# Editing a nanobody against a YecA family protein

The target is a YecA family protein from Ramlibacter albus, and the sequence shown may be one domain of it. Its site combines helical surface with adjoining loops. The binder is a nanobody, with residues numbered sequentially along the chain rather than by an antibody scheme.

Target sequence: MEQEMLSTVDGYRAMVFFIEHLFEMTRSDDLAGILGGLQVAADGRPMDPAAWTDWLDAVSRARLNSHSDEL

Starting nanobody: EVQLVESGGGLVRAGGSLRLSCAASLRLDSSGIFNVGWFRQDPGKEREFVAAIILIGGYTSYPDSVKGRFTISKDNARNAVYLQMNNLKPEDTAVYYCAVGRGFVLVEEEYDYWGQGTQVTVSS

Modelled complex:
């Protein structure tokens, strides 16, 4: 079975789209504020370098908890 | 179906100013996640991002090439978005397009509706 893989950039954008969905469902002011800090610039990169750093830390944490392969 | 109409283009000397307007047939408000972008293109070249405003929160974005010279804004009463272009340079000459997309991701592929464009020509 093939694993579906996303680049770290595509993963970040997927996270933004997911939070956009939650905002549309709830209209939470807190989510709008969070989304403002997570913007993706026109070049496809996160606008705020700090958000990018935090994202990579989260990706690293998720990868350390992965048990999909022992090889 | 959304229709977008740009206006305010024209011929101006270097150092001058123009204000572009984008009028939409759809009410652009906070009922959806909308952003409005401006792009520009010379014939035979790739389209270039110029500015965007995310209507929820009013967040704006500009590339370095126009930052400090161009300002995007929203007029809720007129349901219009403006691009104020100051200190214009010959390299700003292009067809300028208004575009509407959704969300907080400002890449060109996220813009679903495009205007026909308005010519801006900056003479030296």

The target's helices present Arg13, Val16, Phe17, Glu20, Phe23 and Glu24, then Ala32, Gly33, Leu35 and Gly36. Its loops add Arg27, the stretch from Gln39 to Ala42, Gly44 and Met47. The nanobody meets this site with all three CDR loops and framework residue Phe49.

All structures and outcomes here are computed, and none is measured. Each mutant is made from the running best and compared with it.

## 1. Mutant I54F

I54F scores below the starting design. The nanobody's Ile54, in CDR2, rests against target Gln39, and with phenylalanine there the binder has no reliable placement. A rigid ring may fit this spot less well than a compact branched side chain. The edit is dropped.

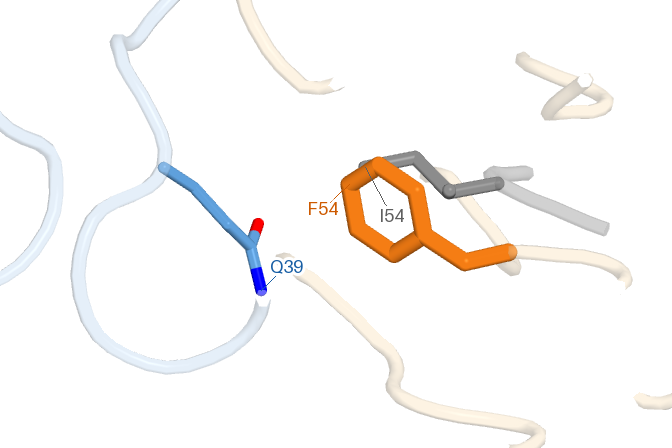
I54F beside target Gln39, with the old side chain gray, the new one orange and target residues blue. Here and below, any dashes link polar atoms that lie close in one sampled model; only those that persist from model to model count as bonds in the text.

## 2. Mutant G103R, V105I

Together, G103R and V105I are predicted to destabilize the complex greatly. In CDR3, Gly103 only grazes target Glu20, while Val105 sits against target Val16, Phe17 and Val40. Both edits add bulk, and one adds charge. The mutant's pose is uncertain and the two effects cannot be separated, so the starting design stays.

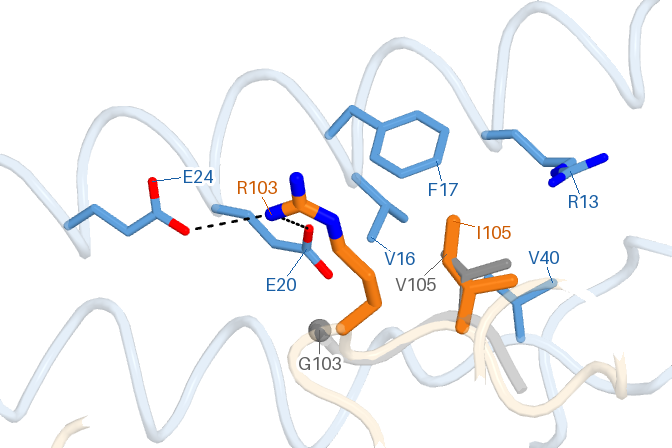
G103R and V105I with target Arg13, Val16, Phe17, Glu20, Glu24 and Val40.

## 3. Mutant R102P, L106I

R102P with L106I scores far below the starting design. In CDR3, Arg102 forms a salt bridge with target Glu24, and Leu106 makes a backbone hydrogen bond with the backbone of target Val40. Proline removes the charge and restricts the loop, while isoleucine branches close to the main chain. Either could explain the lack of a dependable pose, and neither is kept.

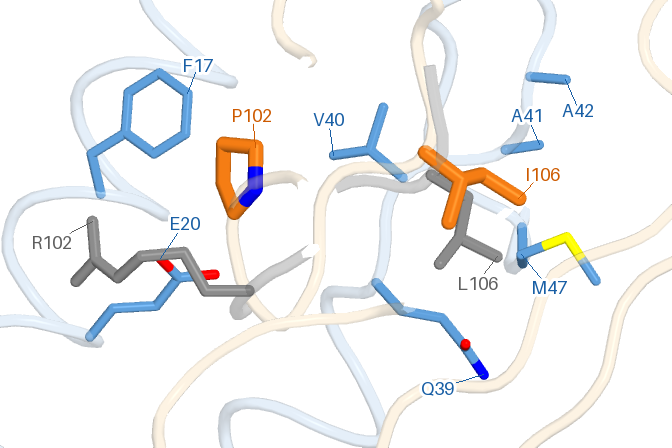
R102P and L106I with target Phe17, Glu20, Gln39 to Ala42 and Met47.

## 4. Mutant V107T, E110L

The pair V107T and E110L is predicted to stabilize the complex. In CDR3, Val107 only skims the target loop around Ala42, whereas Thr107 lies against Ala42 and hydrogen bonds to target Arg13. Leu110 keeps the contact that Glu110 makes with target Phe17, offering the ring a nonpolar neighbor in place of an acid.

Elsewhere, binder Glu109 gains a salt bridge to Arg13, and binder Ser30 loses its backbone hydrogen bond to target Arg27. Neither edit can take sole credit, and both enter the running best.

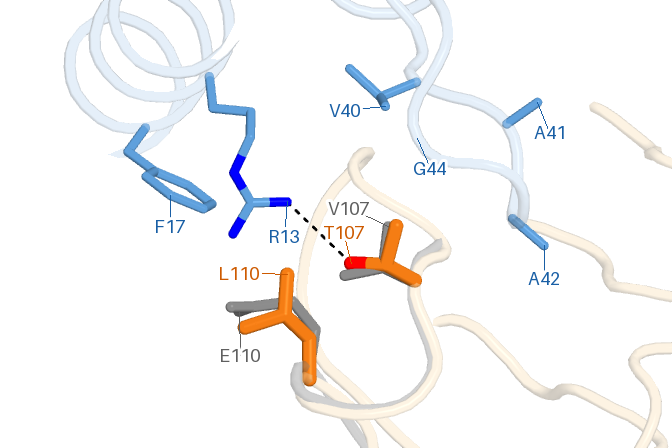
V107T and E110L with target Arg13, Phe17, Val40, Ala41, Ala42 and Gly44.

## 5. Mutant L106V

L106V scores far below the running best. Leu106 pairs its backbone with that of target Val40, a bond valine could also make in principle, yet no convincing pose emerges. The side chain evidently matters too, perhaps because leucine's length and shape help seat the loop. Leucine stays.

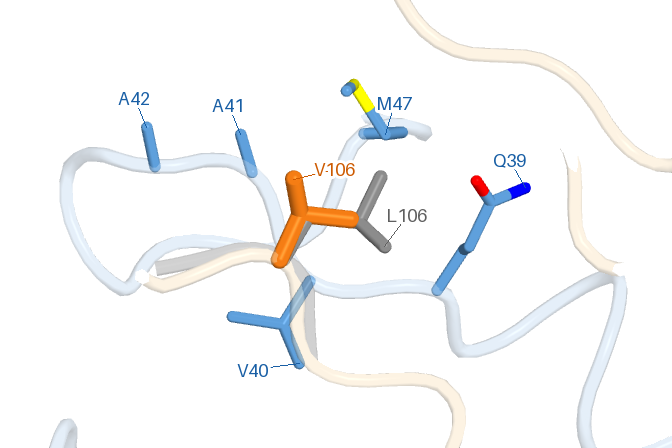
L106V with target Gln39, Val40, Ala41, Ala42 and Met47.

## 6. Mutant T107S

T107S is predicted to destabilize the complex. Serine keeps the hydrogen bond to target Arg13 but gives up the contact with Ala42, and binder Tyr59 loses touch with target Gln39. Threonine's methyl group seems to supply packing that a hydroxyl alone cannot, and Thr107 is retained.

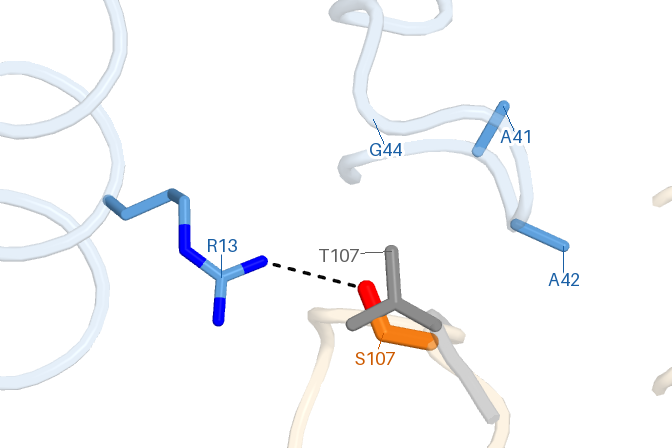
T107S with target Arg13, Ala41, Ala42 and Gly44.

## 7. Mutant Y59T, F104K

Combining Y59T and F104K gives a design that scores far below the running best. Tyr59 in CDR2 covers target Gly36 and Gln39. Phe104 in CDR3 lies against target Leu35, Gly36 and Gln39, with backbone hydrogen bonds to Glu20 and Val40. The mutant strips two rings from the same patch and cannot be placed with confidence. Their separate shares are unknown, and both edits are discarded.

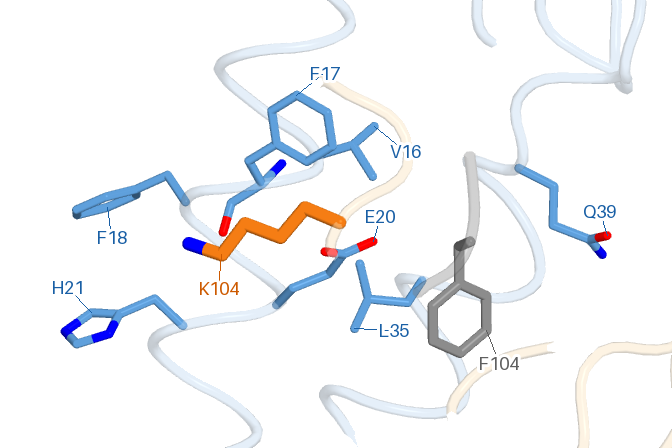
F104K laid onto the earlier design's pose, with target Val16, Phe17, Phe18, Glu20, His21, Leu35 and Gln39.

## 8. Mutant V105I

On its own, V105I scores above the running best. Isoleucine keeps valine's contacts with target Val16, Phe17 and Val40 and also reaches Arg13. One extra carbon appears to fill this largely hydrophobic hollow more completely. That points to G103R as the likelier problem in mutant 2, although the background has since changed.

Ile105 joins the running best. In this design, binder Thr107 still touches Ala42 but no longer hydrogen bonds to Arg13.

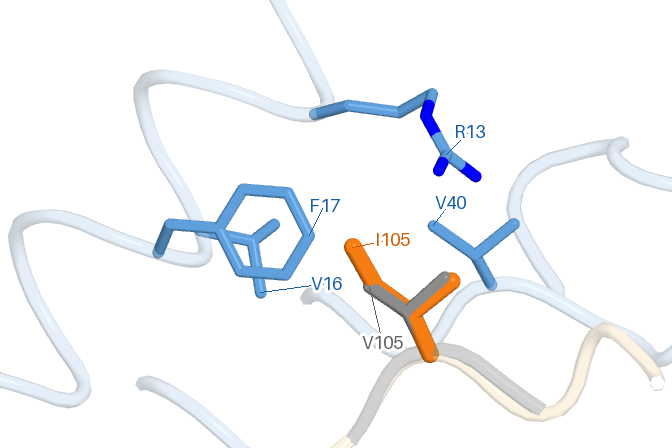
V105I with target Arg13, Val16, Phe17 and Val40.

## 9. Mutant L106N

A large destabilization is predicted for L106N. Asparagine is close to leucine in size and branching, but polar, and the pose that held the backbone bond to target Val40 is no longer trustworthy. Taken with L106V, this suggests a need for both leucine's shape and its hydrophobicity. The edit is set aside.

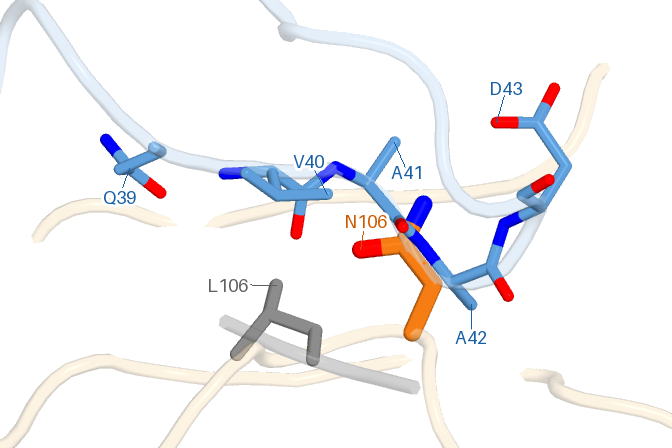
L106N laid onto the earlier design's pose, with target Gln39 to Asp43.

## 10. Mutant I105L, T107S

I105L with T107S scores far below the running best. Ile105 touches target Arg13, Val16, Phe17 and Val40, and Thr107 touches Ala42, but the mutant has no settled pose. T107S was less costly alone in an earlier background, so leucine's different branching may add to the loss. That remains an inference, and neither edit is kept.

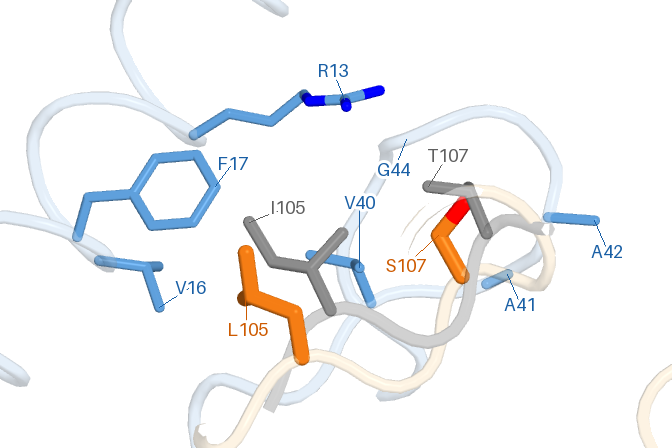
I105L and T107S with target Arg13, Val16, Phe17, Val40, Ala41, Ala42 and Gly44.

## 11. Mutant S61V

S61V is predicted to destabilize the complex severely. Ser61 in CDR2 touches target Met47, which might seem a natural partner for valine, yet the binder's placement becomes unreliable. The position may have little room, or may depend on serine's hydroxyl. Serine stays.

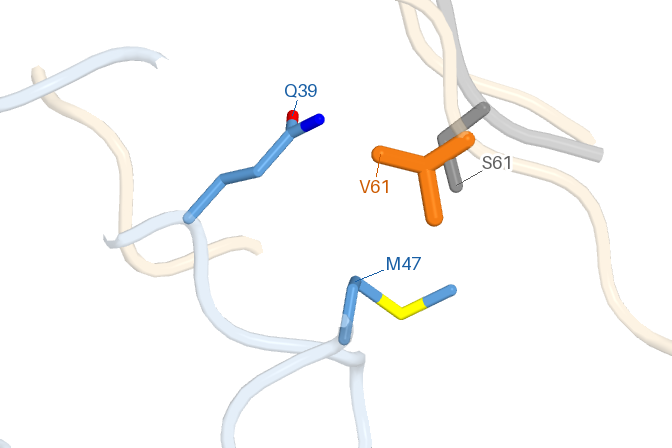
S61V with target Gln39 and Met47.

## 12. Mutant I33R, T107Y

The design carrying I33R and T107Y scores far below the running best. Ile33 in CDR1 lies against target Glu20, Phe23 and Glu24, and Thr107 against Ala42. Arginine could in principle pair with those acids, but no credible pose results. Lost hydrophobic packing at 33 or crowding at 107 could be responsible, and both edits are dropped.

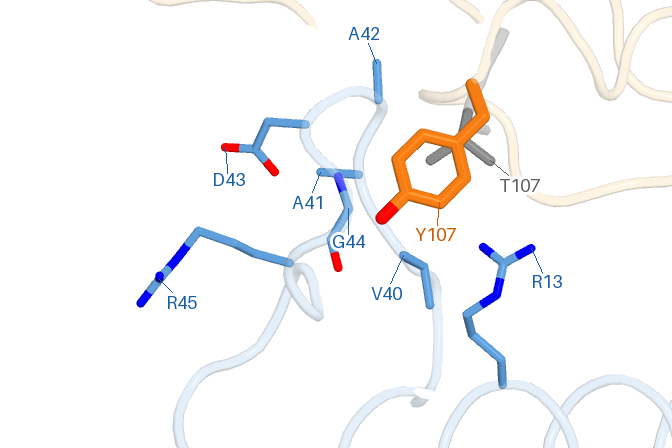
T107Y laid onto the earlier design's pose, with target Arg13 and Val40 to Arg45.

## 13. Mutant Y59F

Y59F scores about level with the running best. Phenylalanine covers target Gly36 and Gln39 just as tyrosine does, so the ring seems to provide the contact with little help from the hydroxyl. Glycine's lack of a side chain lets a flat ring lie close to a helix. With no clear gain, Tyr59 remains.

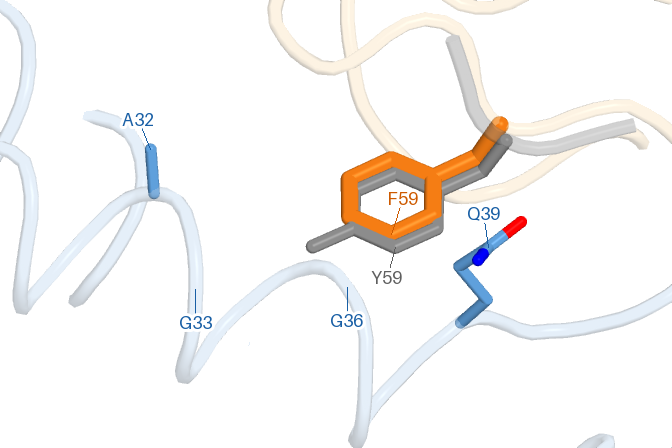
Y59F with target Ala32, Gly33, Gly36 and Gln39.

## 14. Mutant Y59T, T107K

Y59T plus T107K is predicted to destabilize the complex sharply. The first edit removes the ring over target Gly36 and Gln39. The second replaces the small neighbor of target Ala42 with a long, positive side chain near Arg13. The pose is unresolved and either edit could be the cause, so the running best is unchanged.

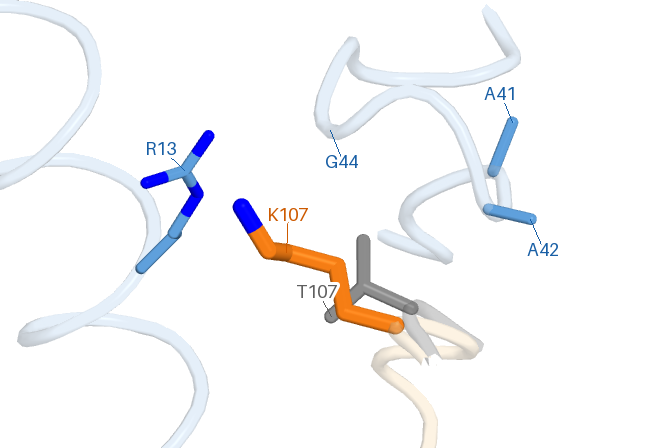
T107K with target Arg13, Ala41, Ala42 and Gly44.

## 15. Mutant G103H

G103H scores above the running best. Where glycine hardly reaches target Glu20, histidine hydrogen bonds to it and lies against both Glu20 and Phe17. A compact polar ring plausibly suits this meeting of an acid and an aromatic better than the long arginine of mutant 2.

Binder Leu106 also gains contact with target Ala42, while the salt bridge from binder Arg102 to Glu24 disappears, so that bridge looks dispensable here. His103 is carried forward.

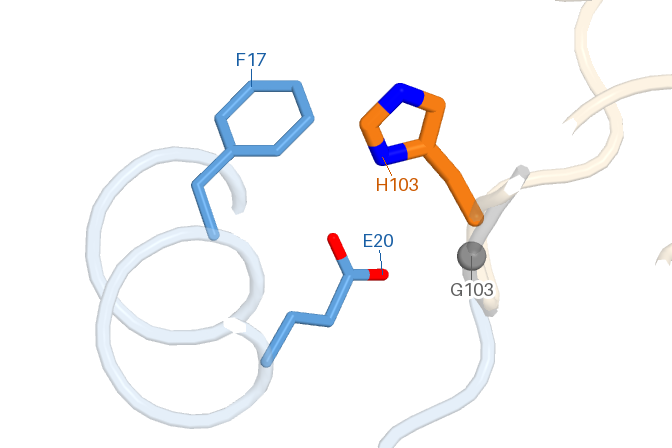
G103H with target Phe17 and Glu20.

## 16. Mutant I105V

The reversion I105V scores far below the running best. Valine still touches target Val16, Phe17 and Val40 but falls short of Arg13. Other contacts go too: binder Ser31 loses a backbone hydrogen bond to Arg27, Ile33 leaves Glu20, and Tyr59 leaves Gln39. Isoleucine may therefore help seat the whole nanobody, and it is retained.

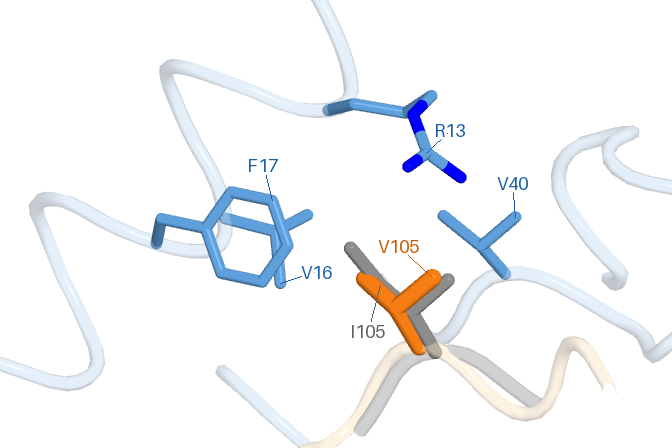
I105V with target Arg13, Val16, Phe17 and Val40.

## 17. Mutant I33L, S61A

I33L and S61A together are predicted to destabilize the complex. Leu33 keeps isoleucine's contacts with target Glu20 and Phe23 and adds Glu24. Ala61 settles against target Met47, which Ser61 now only brushes. These added contacts do not explain the decline, and neither edit is adopted.

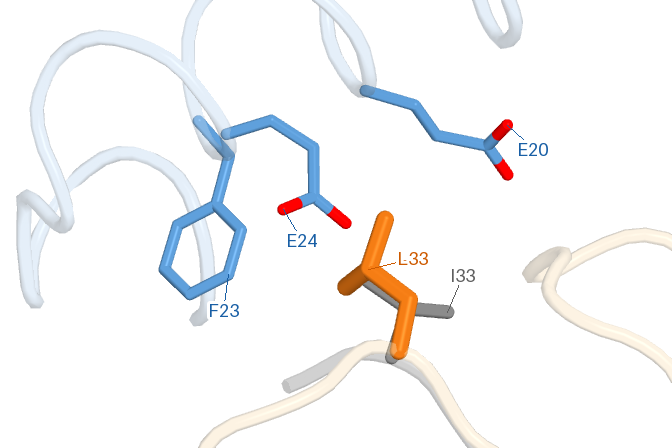
I33L with target Glu20, Phe23 and Glu24.

## 18. Mutant E109D

E109D leaves the predicted stability essentially unchanged. At this CDR3 position, aspartate preserves glutamate's salt bridge to target Arg13 despite being one carbon shorter. The flexible arginine can probably accommodate either acid. The running best keeps Glu109.

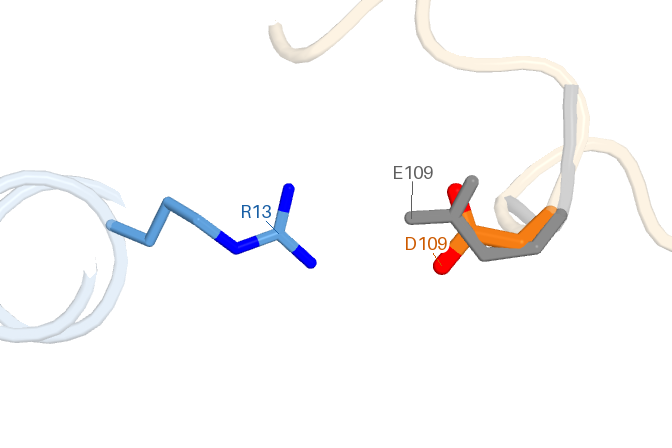
E109D with target Arg13.

## 19. Mutant S61A

Alone, S61A scores below the running best. Alanine makes closer contact with target Met47 than serine does, but binder Ile105 loses its contact with Arg13. Since valine also fares poorly here, serine's hydroxyl may matter, though no target contact shows why. This edit could account for the decline in mutant 17, and it is not kept.

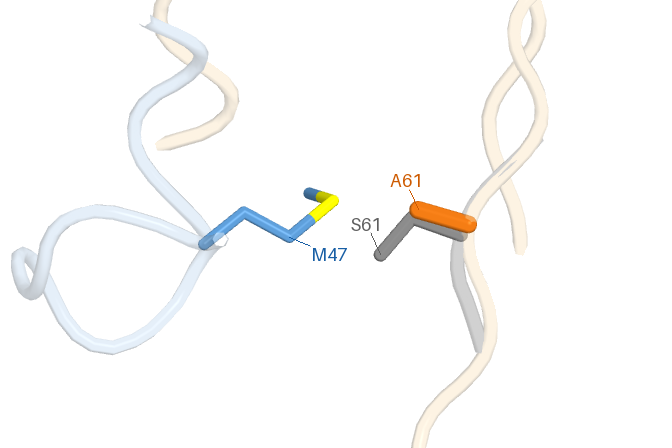
S61A with target Met47.

## The overall best design

The best design is mutant 15, which carries G103H, V105I, V107T and E110L, all in CDR3. It scores far above the starting nanobody, and its interface is predicted with confidence.

Final nanobody: EVQLVESGGGLVRAGGSLRLSCAASLRLDSSGIFNVGWFRQDPGKEREFVAAIILIGGYTSYPDSVKGRFTISKDNARNAVYLQMNNLKPEDTAVYYCAVGRHFILTEELYDYWGQGTQVTVSS

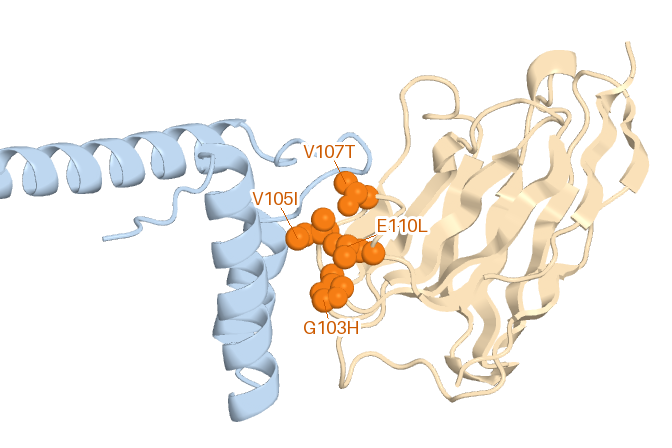
The whole final complex, with the target pale blue, the binder pale orange and side chains that differ from the start as orange spheres.

## What the predictions favor for this target

The predictions favor a closely fitted CDR3, with the backbones of binder Phe104 and Leu106 hydrogen bonded to target Val40. Phe104 covers target Leu35, Gly36 and Gln39, though it is never varied alone. Position 103 favors histidine against target Phe17 and Glu20. Position 105 favors isoleucine, spanning target Arg13, Val16, Phe17 and Val40, and 106 favors leucine beside Ala41 and Ala42. Threonine suits 107, either acid at 109 pairs with target Arg13, and Leu110 contacts Phe17, with its benefit seen only alongside Thr107.

Around this core, the favored design has isoleucine at 33 against target Phe23 and at 54 against Gln39, an aromatic ring at 59 over Gly36, and serine at 61.

The single edits to avoid are phenylalanine at 54, valine or alanine at 61, valine at 105, valine or asparagine at 106, and serine at 107. Every mutant that introduces arginine or lysine, or removes the ring at 59, also scores far lower, although each carries a second edit. Overall, the predictions favor modest, well-shaped additions to CDR3 that preserve its backbone pairing with the target.